The target is a GntR family transcriptional regulator from unclassified Sagittula.

Target sequence: MTGSRKTACLEDLRMRILKLELAPGAELDETQVATAYGLSRTPLREVFQVLGGEGYLRLEHNRGARVAAMDLAALRCLLQTGPLLLATMARQAAEHRGEAALPPLRDAQAGFAAATEEGDAAAAALFNHSFHTQIACMASNPYLMPALRRLLIDHTRLTQGFFQPVKKKEKKQLRKVSQHHATLTDAITAQDAEAAVSTTLQNWDLFRERIEKLMTPEALPISVEAAAATA

Starting minibinder sequence: MSEELKNKILEIIDKLIEKVEKFPDSDYFKYLSEQLKEFKEMVENNDDLSEDELKQFGRDAYAYLVLVKLQIRIERARRRRRRR

The predicted pose of the binder on its target:
Amino acid sequence: MTGSRKTACLEDLRMRILKLELAPGAELDETQVATAYGLSRTPLREVFQVLGGEGYLRLEHNRGARVAAMDLAALRCLLQTGPLLLATMARQAAEHRGEAALPPLRDAQAGFAAATEEGDAAAAALFNHSFHTQIACMASNPYLMPALRRLLIDHTRLTQGFFQPVKKKEKKQLRKVSQHHATLTDAITAQDAEAAVSTTLQNWDLFRERIEKLMTPEALPISVEAAAATA
Amino acid sequence: MSEELKNKILEIIDKLIEKVEKFPDSDYFKYLSEQLKEFKEMVENNDDLSEDELKQFGRDAYAYLVLVKLQIRIERARRRRRRR
């Protein structure tokens, strides 16, 4: 019973962090969380250690943990390094993919498309996270996986804001993201590494363009490329 | 460049603080408000910033702009779901 409750606690906390139900930087009290999930302190500390190792939590010396912050340094590193890591992930997934991993990838792709058509931004964020996590697993690279796991937490939390369209053009861009997911899935299926990389970078460019539009009314006398790279 | 850039950075920070304080029940916006106020003090209280340091503060201000604007979209979506 304790092992089943531990697994449920792990999964629920991951989901709540990704959905921003547990805010970046929020304190998690060991006693409150243990009580909420019906765990004693030892299995809860094991949960916190797992989540800390995965990058969901920052463990604190004396009283539990904080949800991973979305701070300036992390955002800067995501925007500079993200396309390199995601392109490398996509290339190696296409090169290394096993056929047994393709159905879960297609399920995540279809789930994202359905969630965006239904206007469910939180579900879309979770399917987007699952989609990229499946690709990371297909890359089969233990040196890459820890970096991808950490990056995808922030990528998922940041992109959730774009999955709630406010304008007609934004809804069209969400359908473009779905098209990129389908094309990437096809490229991985065909083991076409160059198409997988190209599609991944095209999708990243949509994300970069959305970030740049958020900055535009507050122009600073610095180059747009430098501002976009660090934001 | 340096004084004009510093003043524009401070204007962005002030606008962001104003925006986040419109959501007093959001734990994340409380966190961001504190981070923005610390950032403002860092920019205001340092008269010897190099041009490169000011450019870095400009990039930091844009990072906060992105974080705040994306979270506002999420908060507005949550409010719409509750209303029907």

All structures and changes in binding were predicted, not measured.

## Mutant 1: Tyr28Trp

The first mutation, Tyr28Trp, was predicted to hurt binding to the target. Tyr28, in helix 2 of the binder, had rested against the target's Ala23, Pro24 and Met70. The mutant could not be placed reliably on the target, so excess bulk from the indole ring was only a possible explanation. The starting design remained the running best.

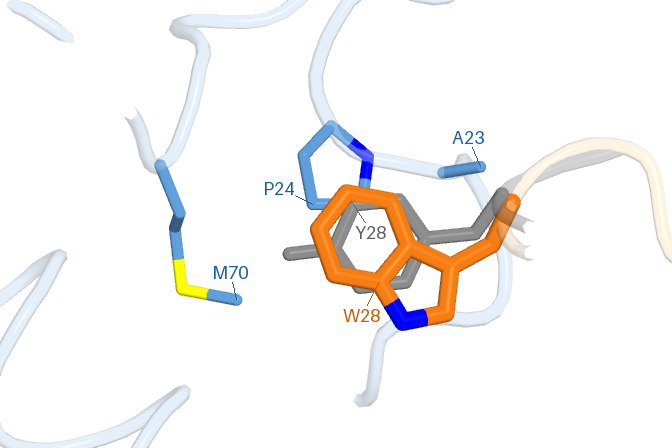
Tyr28Trp overlaid on the earlier pose, with the old side chain in gray, the new one in orange and target residues Ala23, Pro24 and Met70 in blue. The close-ups each come from a single predicted structure, whose polar contacts are dashed; the text goes by what most predictions agree on, which may be fewer bonds.

## Mutant 2: Tyr28Asn

The Tyr28Asn mutant was predicted to bind about as strongly as the running best. The small amide kept contact with the target's Ala23 but gave up Pro24 and Met70. Elsewhere, binder Arg73 no longer sat near the like charge of target Arg210. The aromatic ring appeared dispensable, but the mutation was not kept.

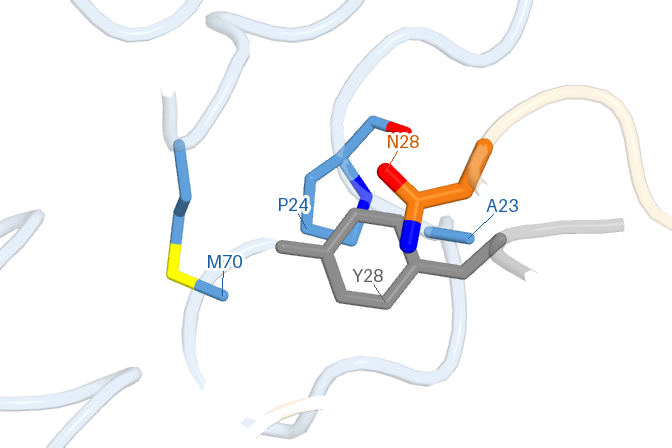
Tyr28Asn with target residues Ala23, Pro24 and Met70.

## Mutant 3: Leu70Arg

Modelling Leu70Arg against the target placed it below the running best. Leu70, in binder helix 3, had nestled among the target's Leu158, Gly161, Phe162 and Leu214. No dependable pose emerged for the mutant, but this nonpolar patch was probably a poor home for a charged side chain. Leucine stayed.

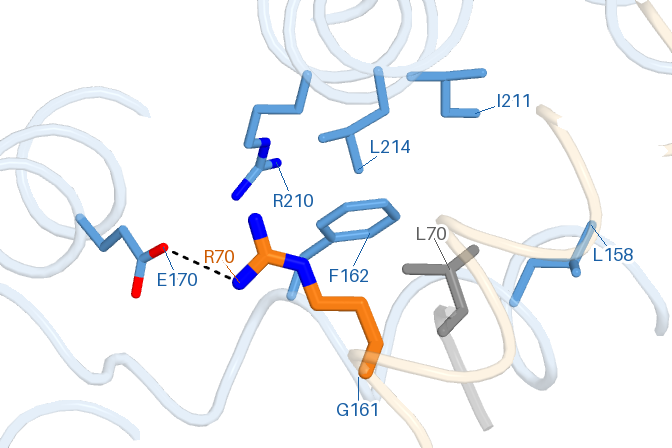
Leu70Arg with target residues including Leu158, Gly161, Phe162 and Leu214.

## Mutant 4: Leu65Val

After Leu65Val, the computed affinity for the target was about the same. Leu65, in binder helix 3, had lain against the target's Met215 and Glu218, whereas the shorter valine only grazed Leu214. Binder Arg73 picked up a contact with target Val166. The leucine's contacts seemed to matter little, and the running best was unchanged.

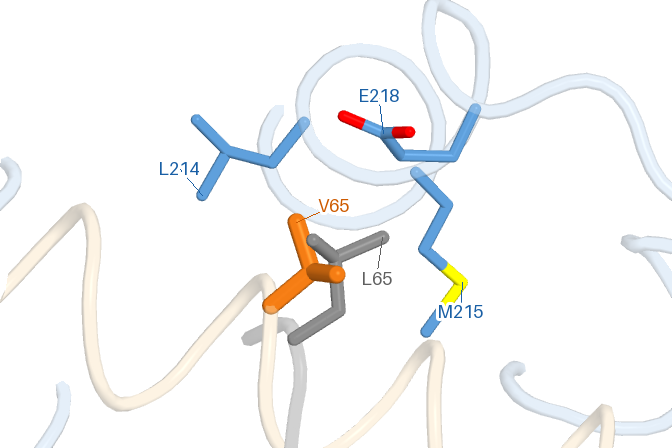
Leu65Val with target residues Leu214, Met215 and Glu218.

## Mutant 5: Tyr31Met

With Tyr31Met introduced, the predicted affinity of the binder for the target fell. Tyr31, in binder helix 2, had only brushed target Ala69, and the mutant's placement was uncertain, so the contacts did not explain the loss. The mutation was dropped.

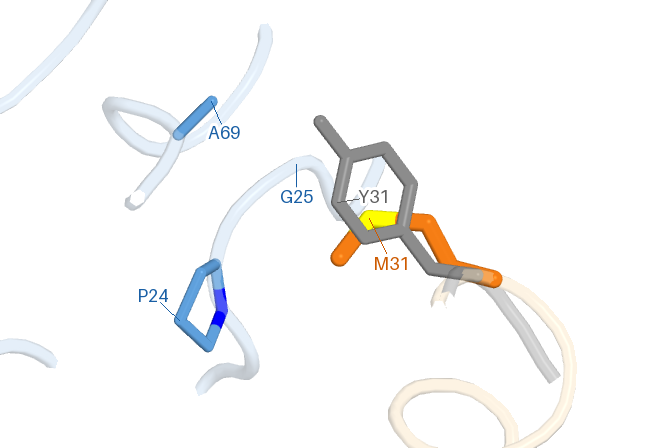
Tyr31Met overlaid on the earlier pose, with target residues Pro24, Gly25 and Ala69.

## Mutant 6: Tyr31Phe/Arg73Tyr

As a result of Tyr31Phe/Arg73Tyr, modelled affinity toward the target declined. Binder Tyr31 had made only glancing contact with target Ala69. Arg73, in binder helix 3, had formed a salt bridge with target Glu170 while lying close to target Arg210. Losing that bridge was a plausible cost, but with two mutations and no trustworthy pose, this mutant alone could not assign the blame. Neither mutation was kept.

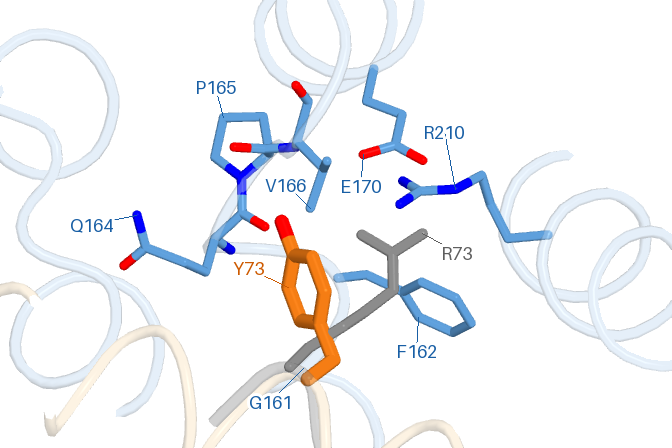
Arg73Tyr overlaid on the earlier pose, with target residues including Gln164, Val166, Glu170 and Arg210.

## Mutant 7: Met1Glu/Tyr62Leu

The pair Met1Glu/Tyr62Leu was predicted to help binding. Binder residue 1 made no lasting target contact as either methionine or glutamate. In helix 3, Tyr62 had contacted the target's Met215, Glu218, Leu220 and Ile222 and hydrogen-bonded to the Leu220 backbone. Leucine kept the same neighbours without that bond, which suggested that nonpolar packing was enough here. The two mutations were never tested apart, and both were carried into the new running best.

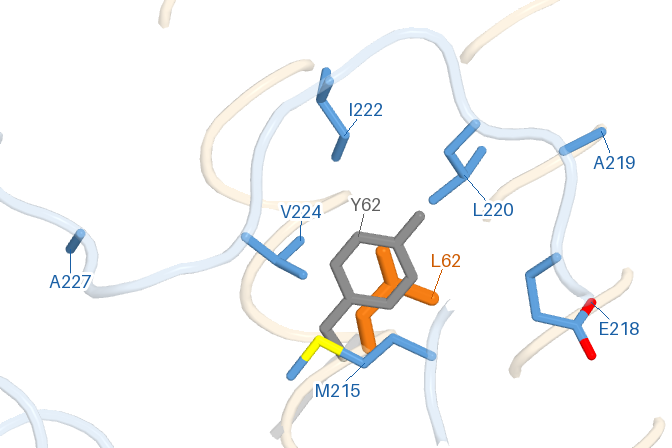
Tyr62Leu with target residues including Met215, Glu218, Leu220 and Ile222.

## Mutant 8: Arg73Tyr

The Arg73Tyr mutant was predicted to bind far less strongly. In the running best, binder Arg73 hydrogen-bonded to the backbone of the target's Gly161 and Gln164 and paired with Glu170. The mutant gave no reliable pose. Tyrosine lacks both the charge and the multiple hydrogen-bond donors of arginine, which probably outweighed any relief from repulsion by target Arg210. Arginine was retained.

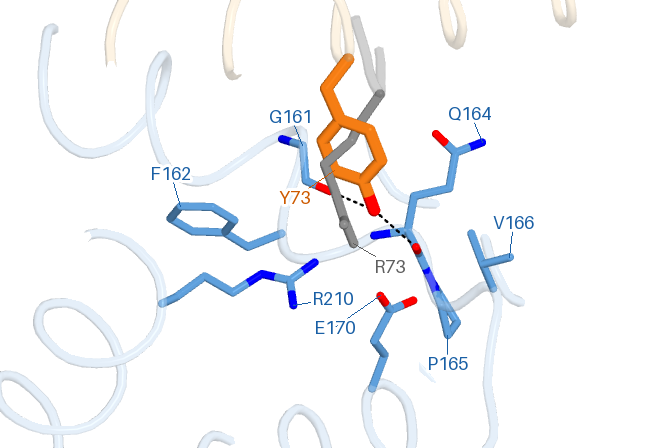
Arg73Tyr with target residues including Gly161, Gln164, Glu170 and Arg210.

## Mutant 9: Ala63Met

Modelling placed Ala63Met far above the running best. Ala63, in binder helix 3, had scarcely reached the target's Leu72, Leu75 and Met215. Methionine settled against Leu72 and Met215, probably filling hydrophobic space that a methyl group had left empty.

Other contacts shifted too. Binder Tyr28 traded its packing and backbone hydrogen bond with target Met70 for contact with Leu20. Binder Tyr31 reached target Pro24, and binder Leu67 lost touch with target Asp71. This mutant became the running best.

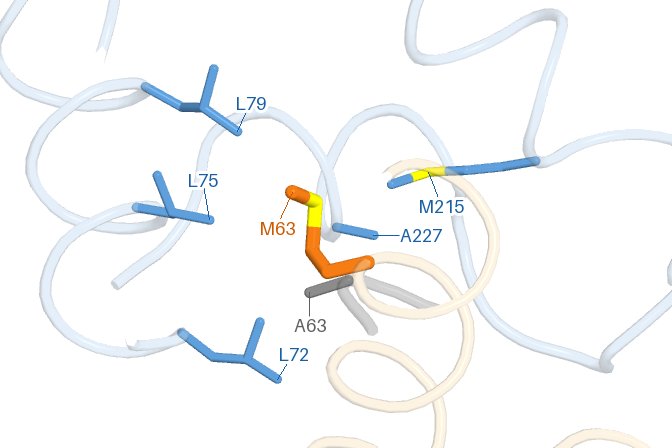
Ala63Met with target residues including Leu72, Leu75, Leu79 and Met215.

## Mutant 10: Tyr28Asn

After Tyr28Asn was made in this background, the computed affinity was higher. Binder Tyr28 had been leaning on the target's Leu20 and Pro24. Asparagine instead hydrogen-bonded to the Leu20 backbone and touched Ala23, while binder Ala77 gained contact with target Gln164.

The same mutation had been neutral in mutant 2, where this hydrogen bond did not form. The intervening mutations may have positioned residue 28 so that a short amide could reach the target backbone. Tyr28Asn was carried forward.

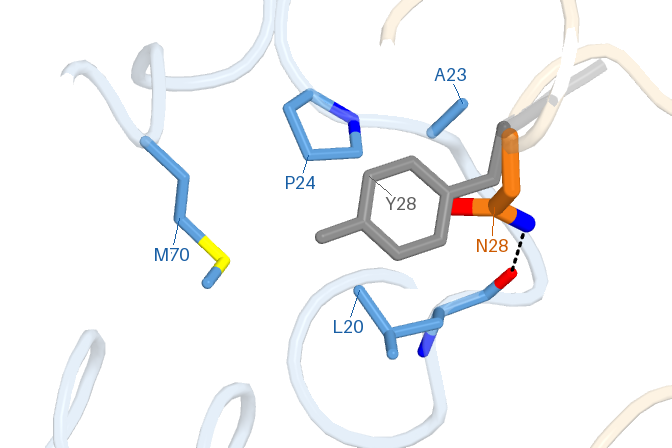
Tyr28Asn with target residues Leu20, Ala23, Pro24 and Met70.

## Mutant 11: Ile74Val/Arg78Gln

With Ile74Val/Arg78Gln introduced in binder helix 3, predicted affinity held roughly steady. Ile74 had contacted the target's Gln160 and Gly161, and valine met Leu20 and Gln160. Binder Arg78 had hydrogen-bonded to the backbone of target Lys19 and Leu20, residues that glutamine only skimmed.

Elsewhere, binder Tyr31 gained a hydrogen bond to the target's Asp71 backbone, binder Val66 met target Ile211, and binder Ala77 left target Gln164. Gains and losses may have cancelled. Neither mutation was kept.

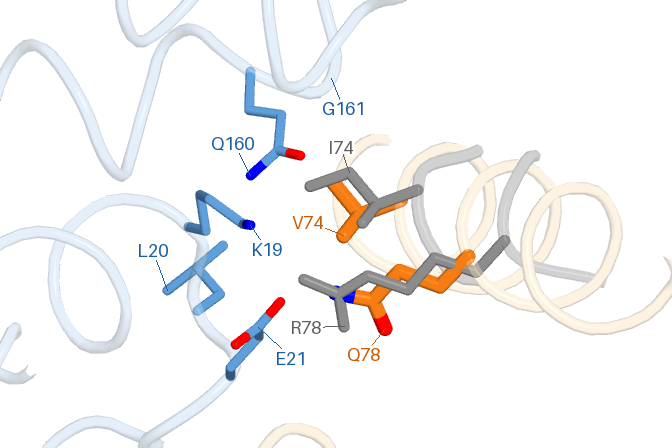
Ile74Val/Arg78Gln with target residues Lys19, Leu20, Glu21, Gln160 and Gly161.

## Mutant 12: Tyr31Phe

As a result of Tyr31Phe, the binder lost predicted affinity. By now its Tyr31 sat against the target's Pro24 and Met70 and hydrogen-bonded to the Met70 backbone. Phenylalanine, lacking the hydroxyl, lay against the target's Ala23, Gly25 and Ala26 instead. The hydroxyl probably held the ring in place, although that bond could not explain mutant 5, whose parent lacked it. Tyrosine stayed.

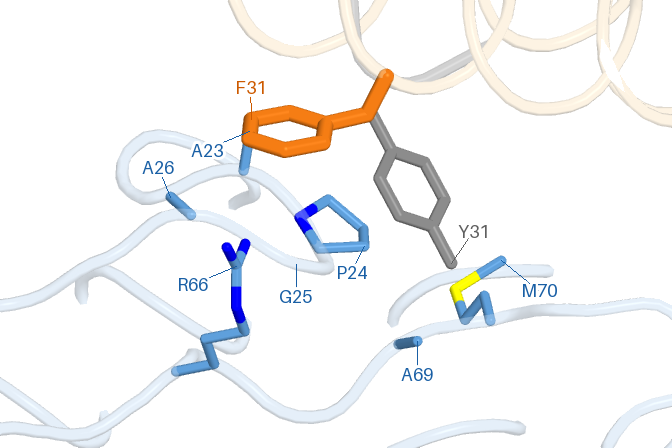
Tyr31Phe with target residues including Ala23, Pro24, Gly25, Ala26 and Met70.

## Mutant 13: Met63Gly

The next mutation, Met63Gly, was predicted to hurt binding severely. In the running best, binder Met63 lay among the target's Leu72, Leu79 and Leu158, whereas glycine made only faint contact with Leu72, Leu75 and Met215. Binder Val66 and Leu67 gained contacts, but Asn28 and Tyr31 lost their hydrogen bonds to the target backbone, and Tyr31 parted from target Pro24.

As with alanine, the residue was probably too small to fill the hydrophobic space, and glycine may also have destabilized helix 3. Methionine was retained.

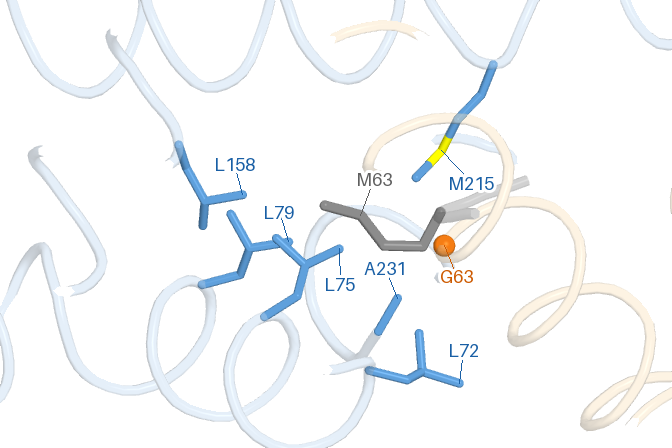
Met63Gly with target residues including Leu72, Leu75, Leu79, Leu158 and Met215.

## Mutant 14: Gln56Glu/Leu70Arg

The Gln56Glu/Leu70Arg mutant was predicted to bind less strongly. In binder helix 3, Gln56 had just reached target Arg76, and glutamate made no persistent contact. Binder Leu70 had contacted the target's Gly161, Phe162 and Leu214, whereas arginine lay along Leu158 and Phe162 and hydrogen-bonded to the Arg157 backbone. Binder Arg73 also lost its packing against target Gln164.

A charge in the nonpolar patch was the likely cost, in line with mutant 3, though Gln56Glu could have contributed. Both mutations were dropped.

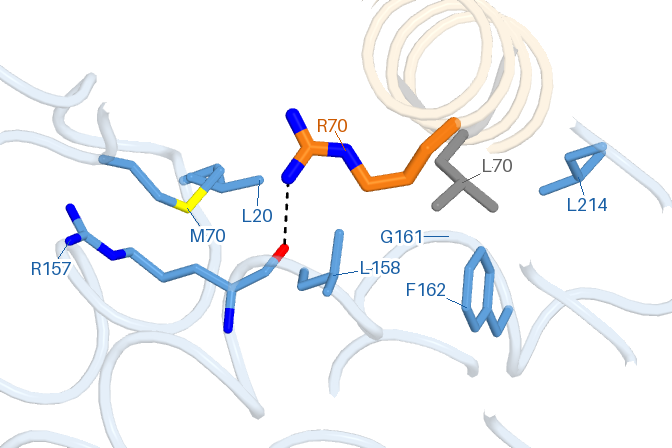
Leu70Arg with target residues including Arg157, Leu158, Gly161, Phe162 and Leu214.

## Mutant 15: Ile12Phe

Modelling put Ile12Phe about level with the running best. Ile12, in binder helix 1, had touched the target's Glu218 and Leu220, and phenylalanine kept only Leu220. The larger ring found no new partner, and the mutation was not adopted.

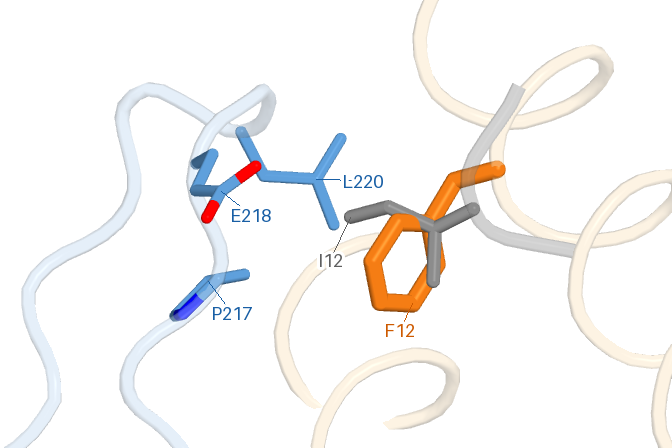
Ile12Phe with target residues Pro217, Glu218 and Leu220.

## Mutant 16: Lys55Arg

After Lys55Arg, the computed affinity was essentially the same. Both side chains, in binder helix 3, rested against target Ile222, so one long, positively charged residue appeared to serve as well as the other. Lysine stayed.

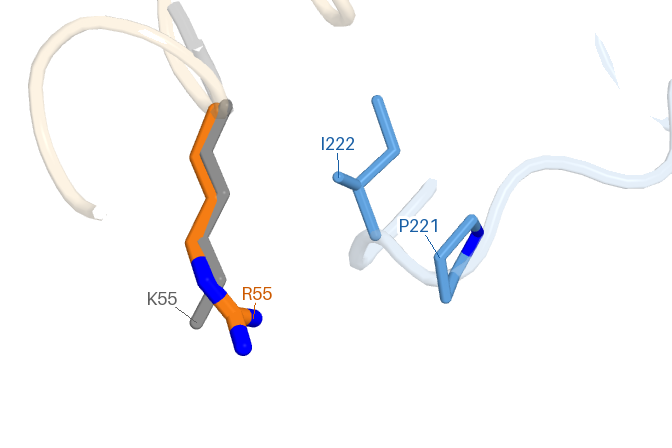
Lys55Arg with target residues Pro221 and Ile222.

## The final design

The best design overall was mutant 10, which carried Met1Glu/Tyr28Asn/Tyr62Leu/Ala63Met. It was predicted to bind far better than the starting design, and its interface was modelled with confidence.

Final sequence: ESEELKNKILEIIDKLIEKVEKFPDSDNFKYLSEQLKEFKEMVENNDDLSEDELKQFGRDALMYLVLVKLQIRIERARRRRRRR

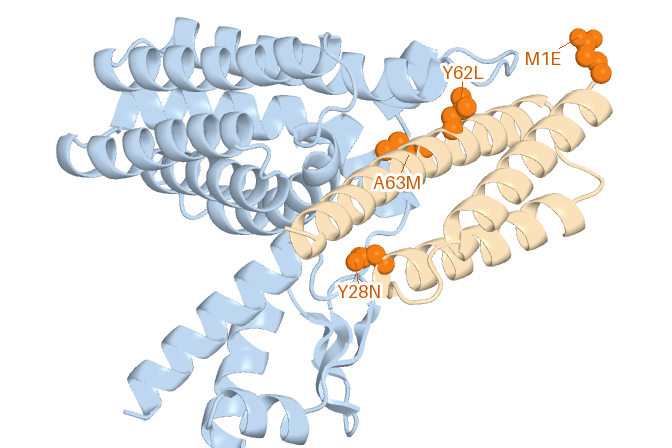
The final complex, with the target in pale blue, the binder in pale orange and the side chains that differ from the start as orange spheres.

## What the predictions favored

Binder helix 3 carried most of the interface. The predictions favored a long nonpolar side chain at position 63, where methionine reached the target's Leu72, Leu79 and Leu158. They also favored leucine at 70, against target Phe162 and Leu214, and arginine at 73, pairing with target Glu170 and bonding to nearby backbone. Leucine at 62 suited the target's stretch from Met215 to Ile222, though it was tested only alongside Met1Glu.

In binder helix 2, the preference was for side chains that hydrogen-bonded to the target backbone: tyrosine at 31, with Met70, and asparagine at 28, with Leu20. The asparagine helped only in the background that already held the other retained mutations. Salt bridges from binder Asp60 to target Arg76 and from binder Arg81 to target Asp120 were present but untested.

The substitutions tried at binder positions 12, 55, 65, 74 and 78 made little predicted difference. The choices to avoid were alanine or glycine at 63, arginine at 70, tyrosine at 73, tryptophan at 28, and methionine or phenylalanine at 31.